Client: The target is a DUF1318 domain-containing protein from Enterobacterales: MKAIYAGITAFFLLFSSASWALTLQDAKRQGLVGETLSGYLAPVNESAQAKEFADKINQARLEQYKKVAEQNGLRTEDVAKMAGKKLIDRAPSGEYVKGINGLWLKK

The starting binder is a nanobody: DVQLVESGGGLVQPGGSLRLSCAASESIDDVSEMAWYRQGPGEQRELVAVINFLDMAKYADSVKGRFTISRDNAKNMVYLLMSNLRPEDTAVYYCNRKGGGPWGQGTQVTVSS

Folding the sequences together gives this model.
Amino acid sequence: MKAIYAGITAFFLLFSSASWALTLQDAKRQGLVGETLSGYLAPVNESAQAKEFADKINQARLEQYKKVAEQNGLRTEDVAKMAGKKLIDRAPSGEYVKGINGLWLKK
Amino acid sequence: DVQLVESGGGLVQPGGSLRLSCAASESIDDVSEMAWYRQGPGEQRELVAVINFLDMAKYADSVKGRFTISRDNAKNMVYLLMSNLRPEDTAVYYCNRKGGGPWGQGTQVTVSS
Repeated sequence: MKAIYAGITAFFLLFSSASWALTLQDAKRQGLVGETLSGYLAPVNESAQAKEFADKINQARLEQYKKVAEQNGLRTEDVAKMAGKKLIDRAPSGEYVKGINGLWLKK
Repeated sequence: DVQLVESGGGLVQPGGSLRLSCAASESIDDVSEMAWYRQGPGEQRELVAVINFLDMAKYADSVKGRFTISRDNAKNMVYLLMSNLRPEDTAVYYCNRKGGGPWGQGTQVTVSS
């Protein structure tokens, strides 16, 4: 009548402290999301991660476009389209942009 | 934590110019507004200039026509070009995201009479 102790093993040291928030720059570099002529990000591949990331950024962009449009007597959609053209033109080599034909182009 | 390091301050005569730099330790959020603030002796920190991710800028009335804010996302840098400096521009200058973030040590600008 003697029970052998099962030692406490589980040390969850390996993972929790190394979590990094994905930046917009990283998401674009990895090809998770890309710029479009509408001024909003789109998922390059239809993953749940890419969609959720794009939606979060696009909500923030919408608020900025509304602010700019109100300040300049423009429509929000027109500001967004102007921004989309600028963001595509600025996109560095290696990032994805969505062209007029609806196809992704890696810059 | 994103760290912001201001530099480029100094002692300058009235009418002179300085260019302040703000280096971010990590990528700046493209949707955030970046701003320069200043705090004179015994005063509250005040907004000087703000720039959005489309490079559209707004300025405090006291600096319009004399100061220019800009940003370089590739280098994670924000700049403030100050021209025609006046003694009342004497302050510690800080950069930050508009409405957020820890403050850096700032950079002292002194315009001697």

Where do they meet?

Consultant: On a mostly helical surface, where hydrophobic target residues such as Leu24, Val68 and Leu87 lie among the basic Arg61, Lys67, Lys86 and Arg90. The nanobody engages it mainly through CDR1 and CDR2. Numbering runs sequentially along each chain, without an antibody scheme. All structures and outcomes here are computed, and none is measured.

Client: The first step is Asp30Asn in CDR1, where the aspartate rests against the target's Leu24. What happens?

Consultant: It is predicted to weaken binding, so the starting sequence remains the working design. The variant cannot be placed reliably on the target, so its contacts offer no explanation.

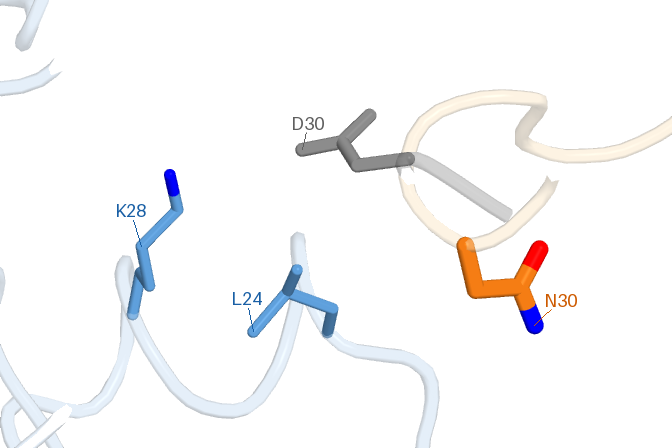
Asp30Asn beside target Leu24 and Lys28, with the old side chain gray, the new one orange and target residues blue. Throughout, dashed lines are the polar contacts of just the one model drawn; the discussion ignores those that don't recur across predictions.

Client: What about Leu54Phe in CDR2? The leucine touches target Tyr65 and Ala83, with a backbone hydrogen bond to Lys86.

Consultant: This is a better predicted binder and becomes the working design. The nanobody shifts, seating Phe54 against target Val68, Val79, Met82 and Ala83, a hydrophobic patch that the larger ring probably fills better. Binder Asp29 gains a salt bridge to target Arg61, and binder Val31 reaches target Gln64, while binder Phe53 leaves target Arg61, Gln64 and Tyr65.

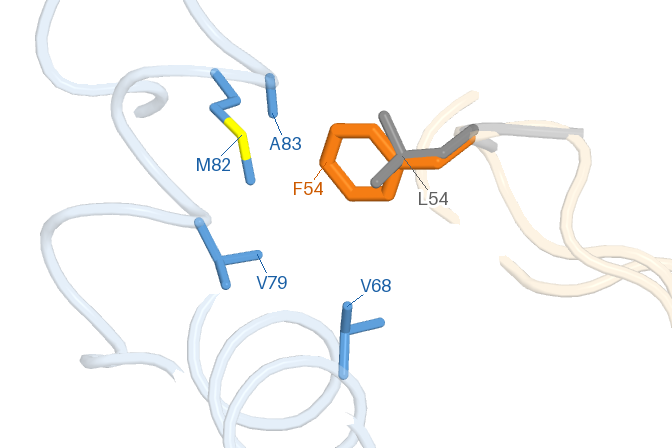
Leu54Phe with target Val68, Val79, Met82 and Ala83, the old binder overlaid on the new pose.

Client: Binder Phe53 now lies against target Ala83, Lys86 and Leu87. How does Phe53Met fare?

Consultant: It is predicted to boost binding and is kept. Methionine touches the same residues. Binder Asp30 gains contact with target Leu87, and binder Glu33 loses its packing against target Lys67. A flexible hydrophobic chain may suit the shifted pose better than a rigid ring.

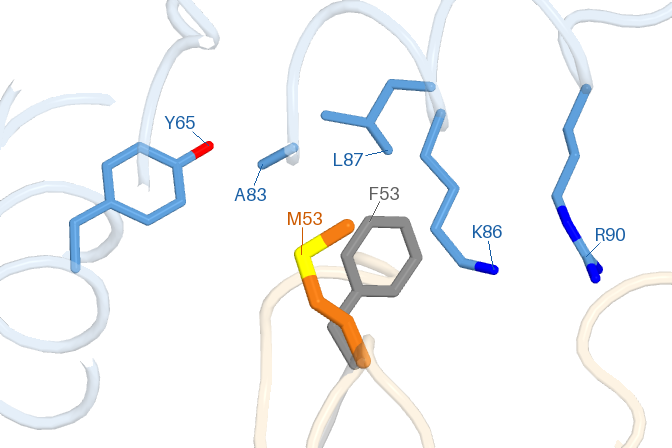
Phe53Met among target Tyr65, Ala83, Lys86, Leu87 and Arg90.

Client: And Lys58Gly, where the CDR2 lysine only grazes target Gln71?

Consultant: Predicted binding is about the same, so lysine stays. Glycine makes no lasting contact, which suggests that the glancing touch contributes little.

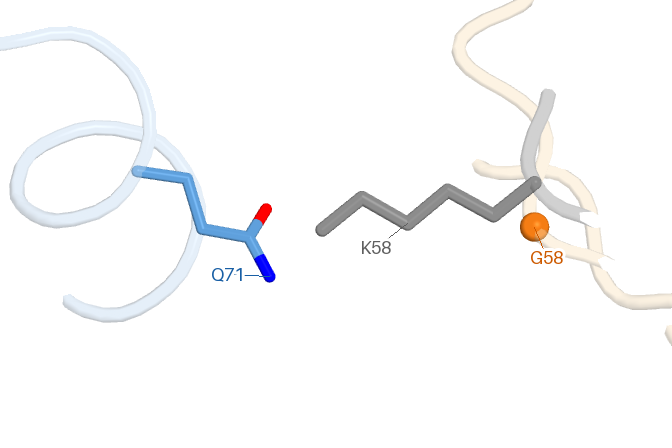
Lys58Gly beside target Gln71.

Client: Asn52, also in CDR2, brushes target Gln64 and Val68. What does Asn52Gln do?

Consultant: It is predicted to diminish binding sharply and is dropped. Glutamine finds no stable contact, and the pose moves. Binder Val31 and Glu33 both lose their packing against target Gln64, although new contacts include a salt bridge from binder Asp55 to target Arg90. Perhaps the longer chain does not fit the existing arrangement.

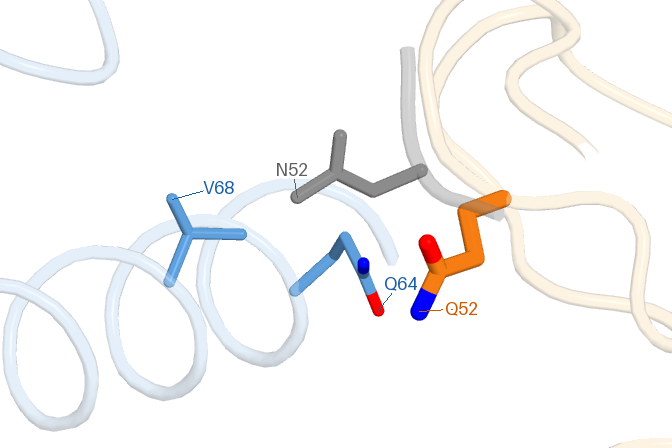
Asn52Gln near target Gln64 and Val68.

Client: Next is Asp29Ser in CDR1. The aspartate sits against target Leu24 and forms the salt bridge with Arg61.

Consultant: The predicted effect is strongly negative, so aspartate stays. Serine only skims target Lys28 and Leu87, and binder Glu33 comes away from target Gln64. A neutral hydroxyl probably cannot replace the charge pairing with arginine.

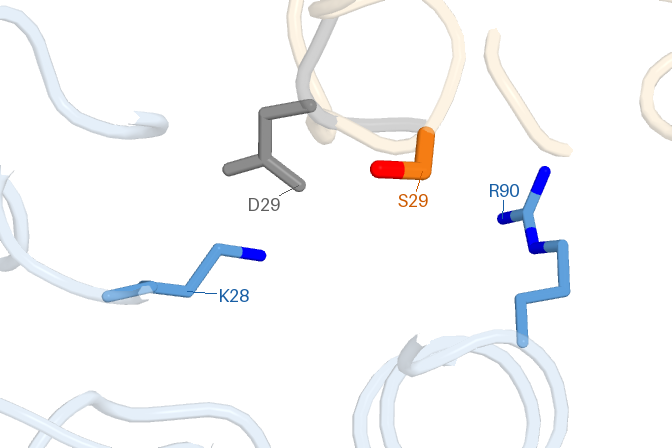
Asp29Ser with target Lys28 and Arg90, the old binder overlaid on the new pose.

Client: And Asp29Leu, putting a hydrophobic residue where the aspartate meets target Leu24 and Arg61?

Consultant: That is a much poorer predicted binder and is set aside. Leucine holds no consistent contact, the pose shifts, and packing is lost between binder Ser27 and target Gln25, and between binder Glu33 and target Gln64. The missing salt bridge is again the likely cause.

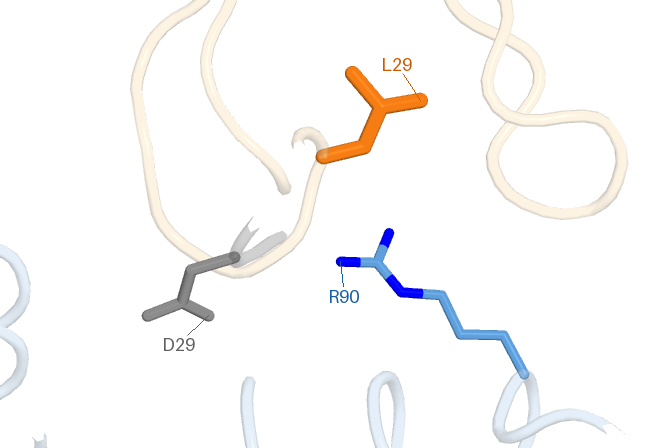
Asp29Leu with target Arg90, the old binder overlaid on the new pose.

Client: In the working design, Asp30 touches target Leu87. What comes of Asp30Phe?

Consultant: This substitution is predicted to strengthen binding and is carried forward. The ring lies against target Lys86, Leu87 and Arg90, plausibly covering both the leucine and the nonpolar stems of the basic side chains. Binder Glu26 replaces Ser27 against target Gln25, and framework Asn73 gains a backbone hydrogen bond to target Arg90. Asparagine, tried in the earlier pose, offers no comparable nonpolar surface.

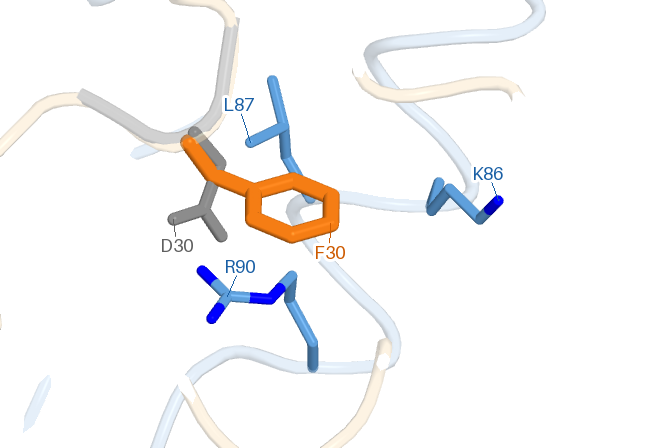
Asp30Phe with target Lys86, Leu87 and Arg90.

Client: What about Phe54Leu, restoring the original residue where the ring meets target Val68, Val79, Met82 and Ala83?

Consultant: It is predicted to weaken binding greatly, so Phe54 stays. Leucine reaches only Val68 and Met82 of that patch. Other contacts rearrange, with binder Val31 losing target Leu87 and binder Met53 losing target Ala83. This supports the idea that the patch needs the ring's bulk.

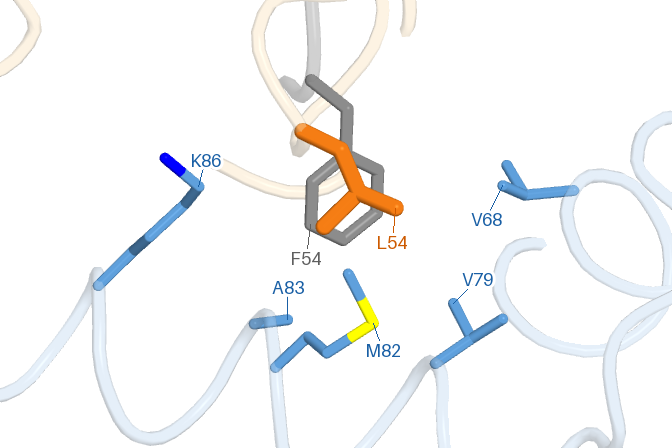
Phe54Leu among target Val68, Val79, Met82, Ala83 and Lys86.

Client: Gly99 in CDR3 has no regular partner on the target. How does Gly99Asn do?

Consultant: The predicted effect is roughly neutral, and glycine is retained. Asparagine finds no partner either, apparently lying outside the interface.

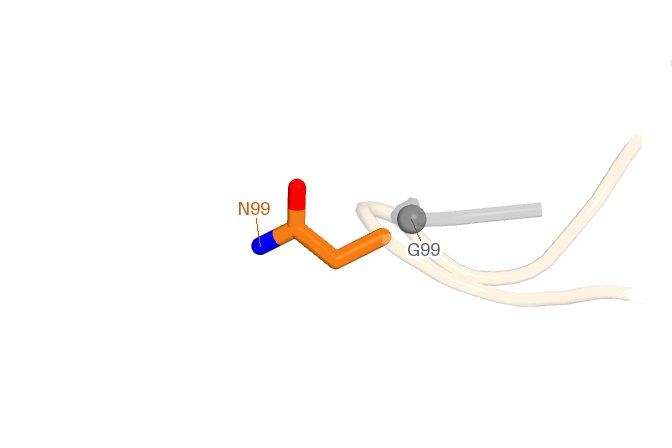
Gly99Asn, with no target residue near enough to draw.

Client: And Ser27Thr in CDR1, where serine lightly touches target Thr23 and Leu24?

Consultant: Predicted binding is essentially unchanged, so the working design keeps serine. Threonine settles against target Thr23, but that contact seems to add little.

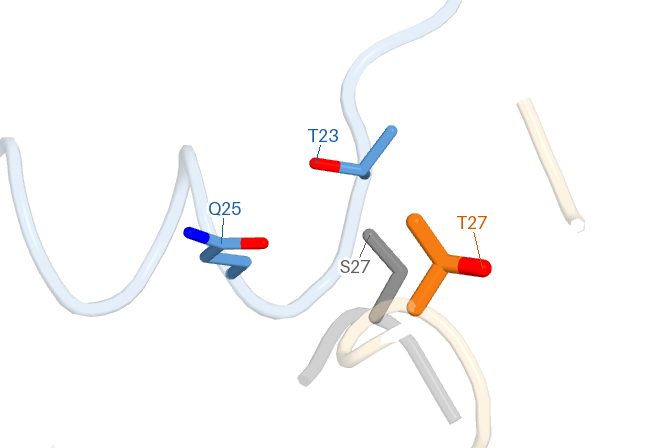
Ser27Thr near target Thr23 and Gln25.

Client: The next step is Val31Asn. This CDR1 valine nestles among target Arg61, Gln64, Tyr65 and Leu87.

Consultant: The variant is a far poorer predicted binder and is discarded. It has no dependable pose. A reasonable inference is that this enclosed spot suits a compact nonpolar group, since burying an amide is costly without matching hydrogen bonds.

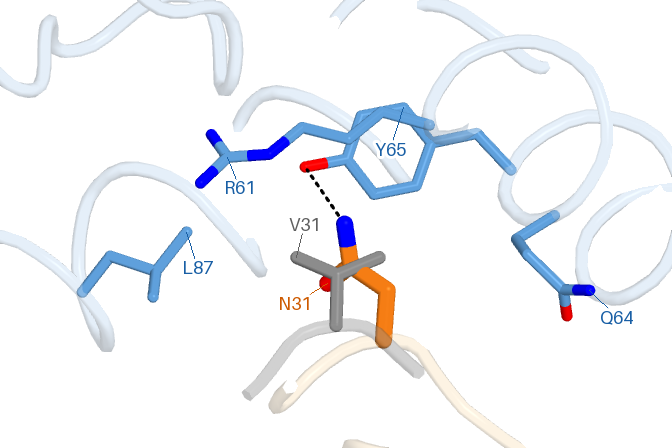
Val31Asn among target Arg61, Gln64, Tyr65 and Leu87.

Client: What about Met56Leu in CDR2, where methionine leans on target Asn72?

Consultant: The predicted effect is negative, and methionine stays. Leucine makes only faint contact with Asn72, possibly because its branched chain has less reach.

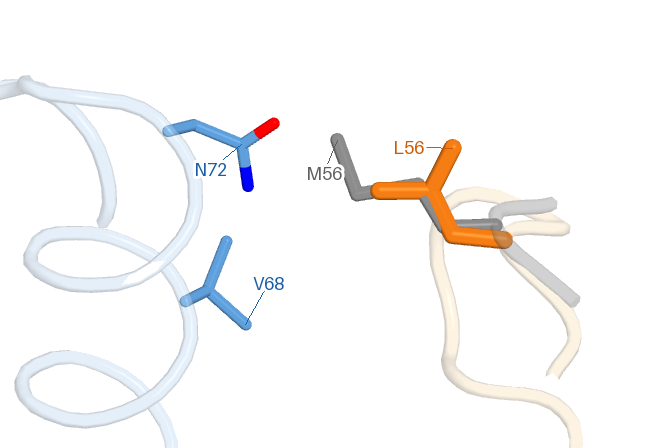
Met56Leu beside target Val68 and Asn72.

Client: Asp29Ala trims the side chain that meets target Leu24 and pairs with Arg61. What follows?

Consultant: It is predicted to diminish binding severely and is not adopted. No trustworthy pose emerges. Like serine and leucine, alanine lacks the carboxylate that appears to anchor this loop.

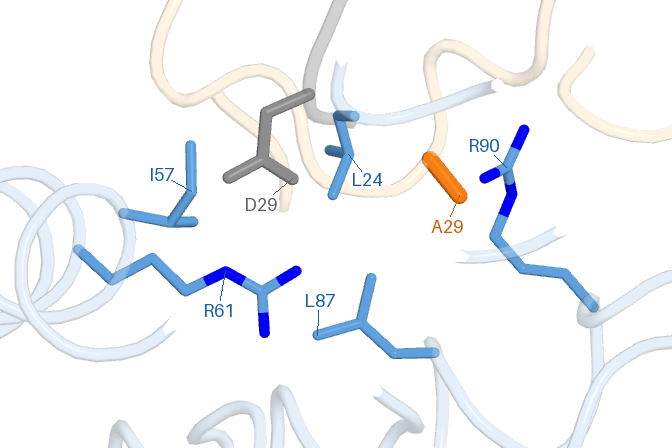
Asp29Ala overlaid on the earlier design's pose, with target Leu24, Ile57, Arg61, Leu87 and Arg90.

Client: And Phe54Gln, replacing the ring against target Val68, Val79, Met82 and Ala83?

Consultant: A large negative effect is predicted, so the ring remains. The variant's placement is uncertain, but a polar amide is probably a poor match for such a hydrophobic patch.

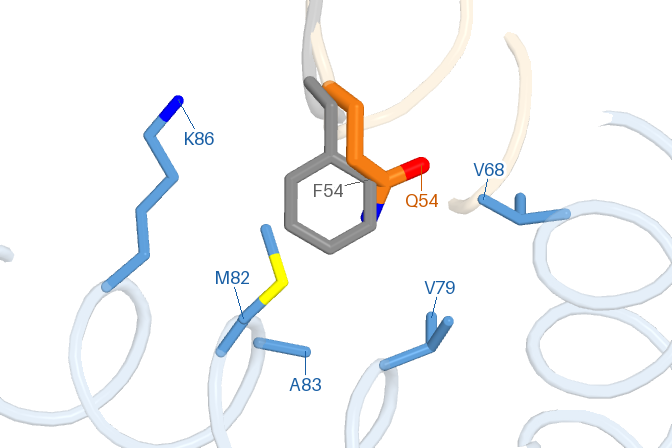
Phe54Gln overlaid on the earlier design's pose, with target Val68, Val79, Met82, Ala83 and Lys86.

Client: Asp29Leu comes up again, now with Phe30 beside it. The aspartate still contacts target Leu24 and Arg61. What is the result?

Consultant: It is again predicted to weaken binding greatly, and Asp29 stays. This time there is no reliable pose. The neighboring ring apparently cannot make up for the lost salt bridge.

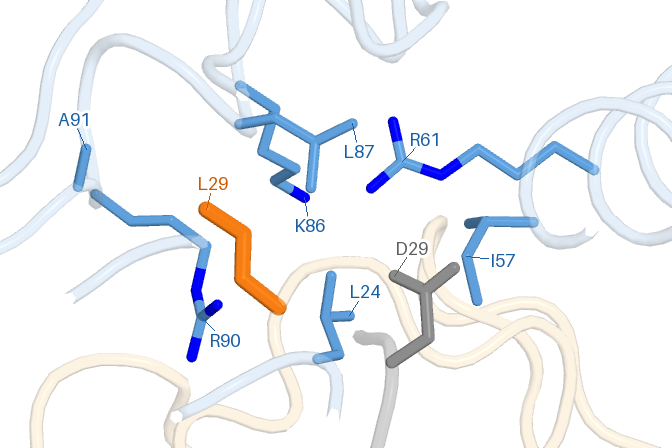
Asp29Leu overlaid on the earlier design's pose, with target residues including Leu24, Arg61, Leu87 and Arg90.

Client: What about Glu26Tyr in CDR1? The glutamate lies against target Gln25 and hydrogen-bonds to it.

Consultant: This is a much poorer predicted binder, so glutamate is kept. Tyrosine makes no sustained contact, and binder Asn73 loses its backbone hydrogen bond to target Arg90. The bulky ring probably cannot reproduce glutamate's hydrogen-bond geometry, and losing a negative charge near a basic surface may also matter.

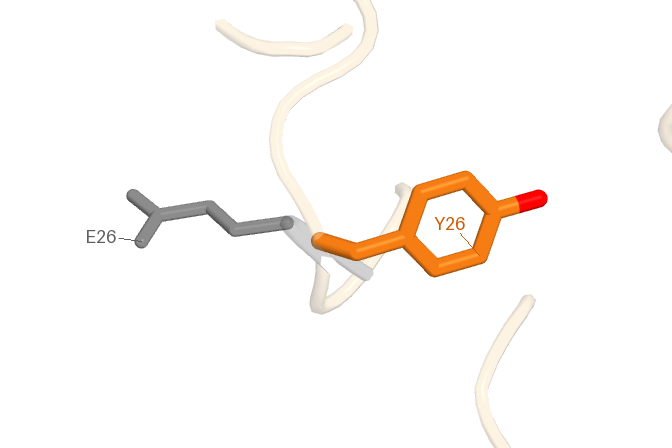
Glu26Tyr, the old binder overlaid on the new pose, with no target residue near enough to draw.

Client: Which design comes out best overall?

Consultant: The one carrying Asp30Phe/Phe53Met/Leu54Phe. It is a far better predicted binder than the start, with a confidently modelled interface. Its sequence is: DVQLVESGGGLVQPGGSLRLSCAASESIDFVSEMAWYRQGPGEQRELVAVINMFDMAKYADSVKGRFTISRDNAKNMVYLLMSNLRPEDTAVYYCNRKGGGPWGQGTQVTVSS

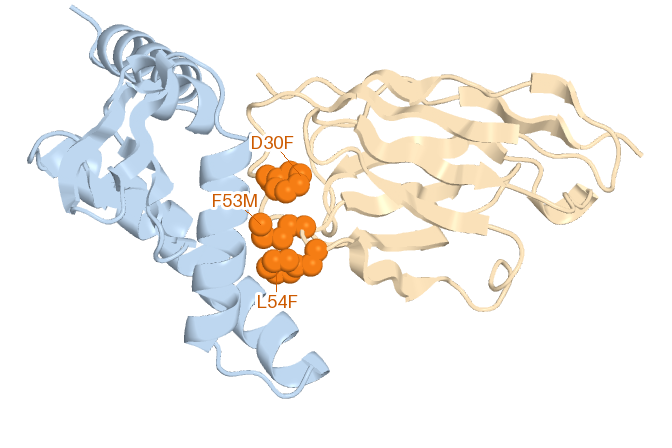
The whole final complex, with the target pale blue, the binder pale orange and the Asp30Phe/Phe53Met/Leu54Phe side chains as orange spheres.

Client: So what does this target want from a binder?

Consultant: The predictions favor hydrophobic contacts from CDR1 and CDR2, flanked by acidic residues. In CDR2, that means an aromatic ring at 54 for target Val68, Val79, Met82 and Ala83, a flexible methionine at 53 for target Ala83, Lys86 and Leu87, and another at 56 to reach target Asn72. In CDR1, it means phenylalanine at 30 across target Lys86, Leu87 and Arg90, and a compact valine at 31 beside target Tyr65.

Among polar contacts, they favor aspartate at 29 paired with target Arg61, and glutamate at 26 hydrogen-bonded to target Gln25. Binder Glu33 also forms a salt bridge with target Lys67, though no substitution tests it.

They argue against removing the acids at 26 or 29, putting an amide at 31 or 54, using leucine at 54 or 56, and lengthening Asn52, however slight its own contacts look. The substitutions tried at binder positions 27, 58 and 99 make little predicted difference.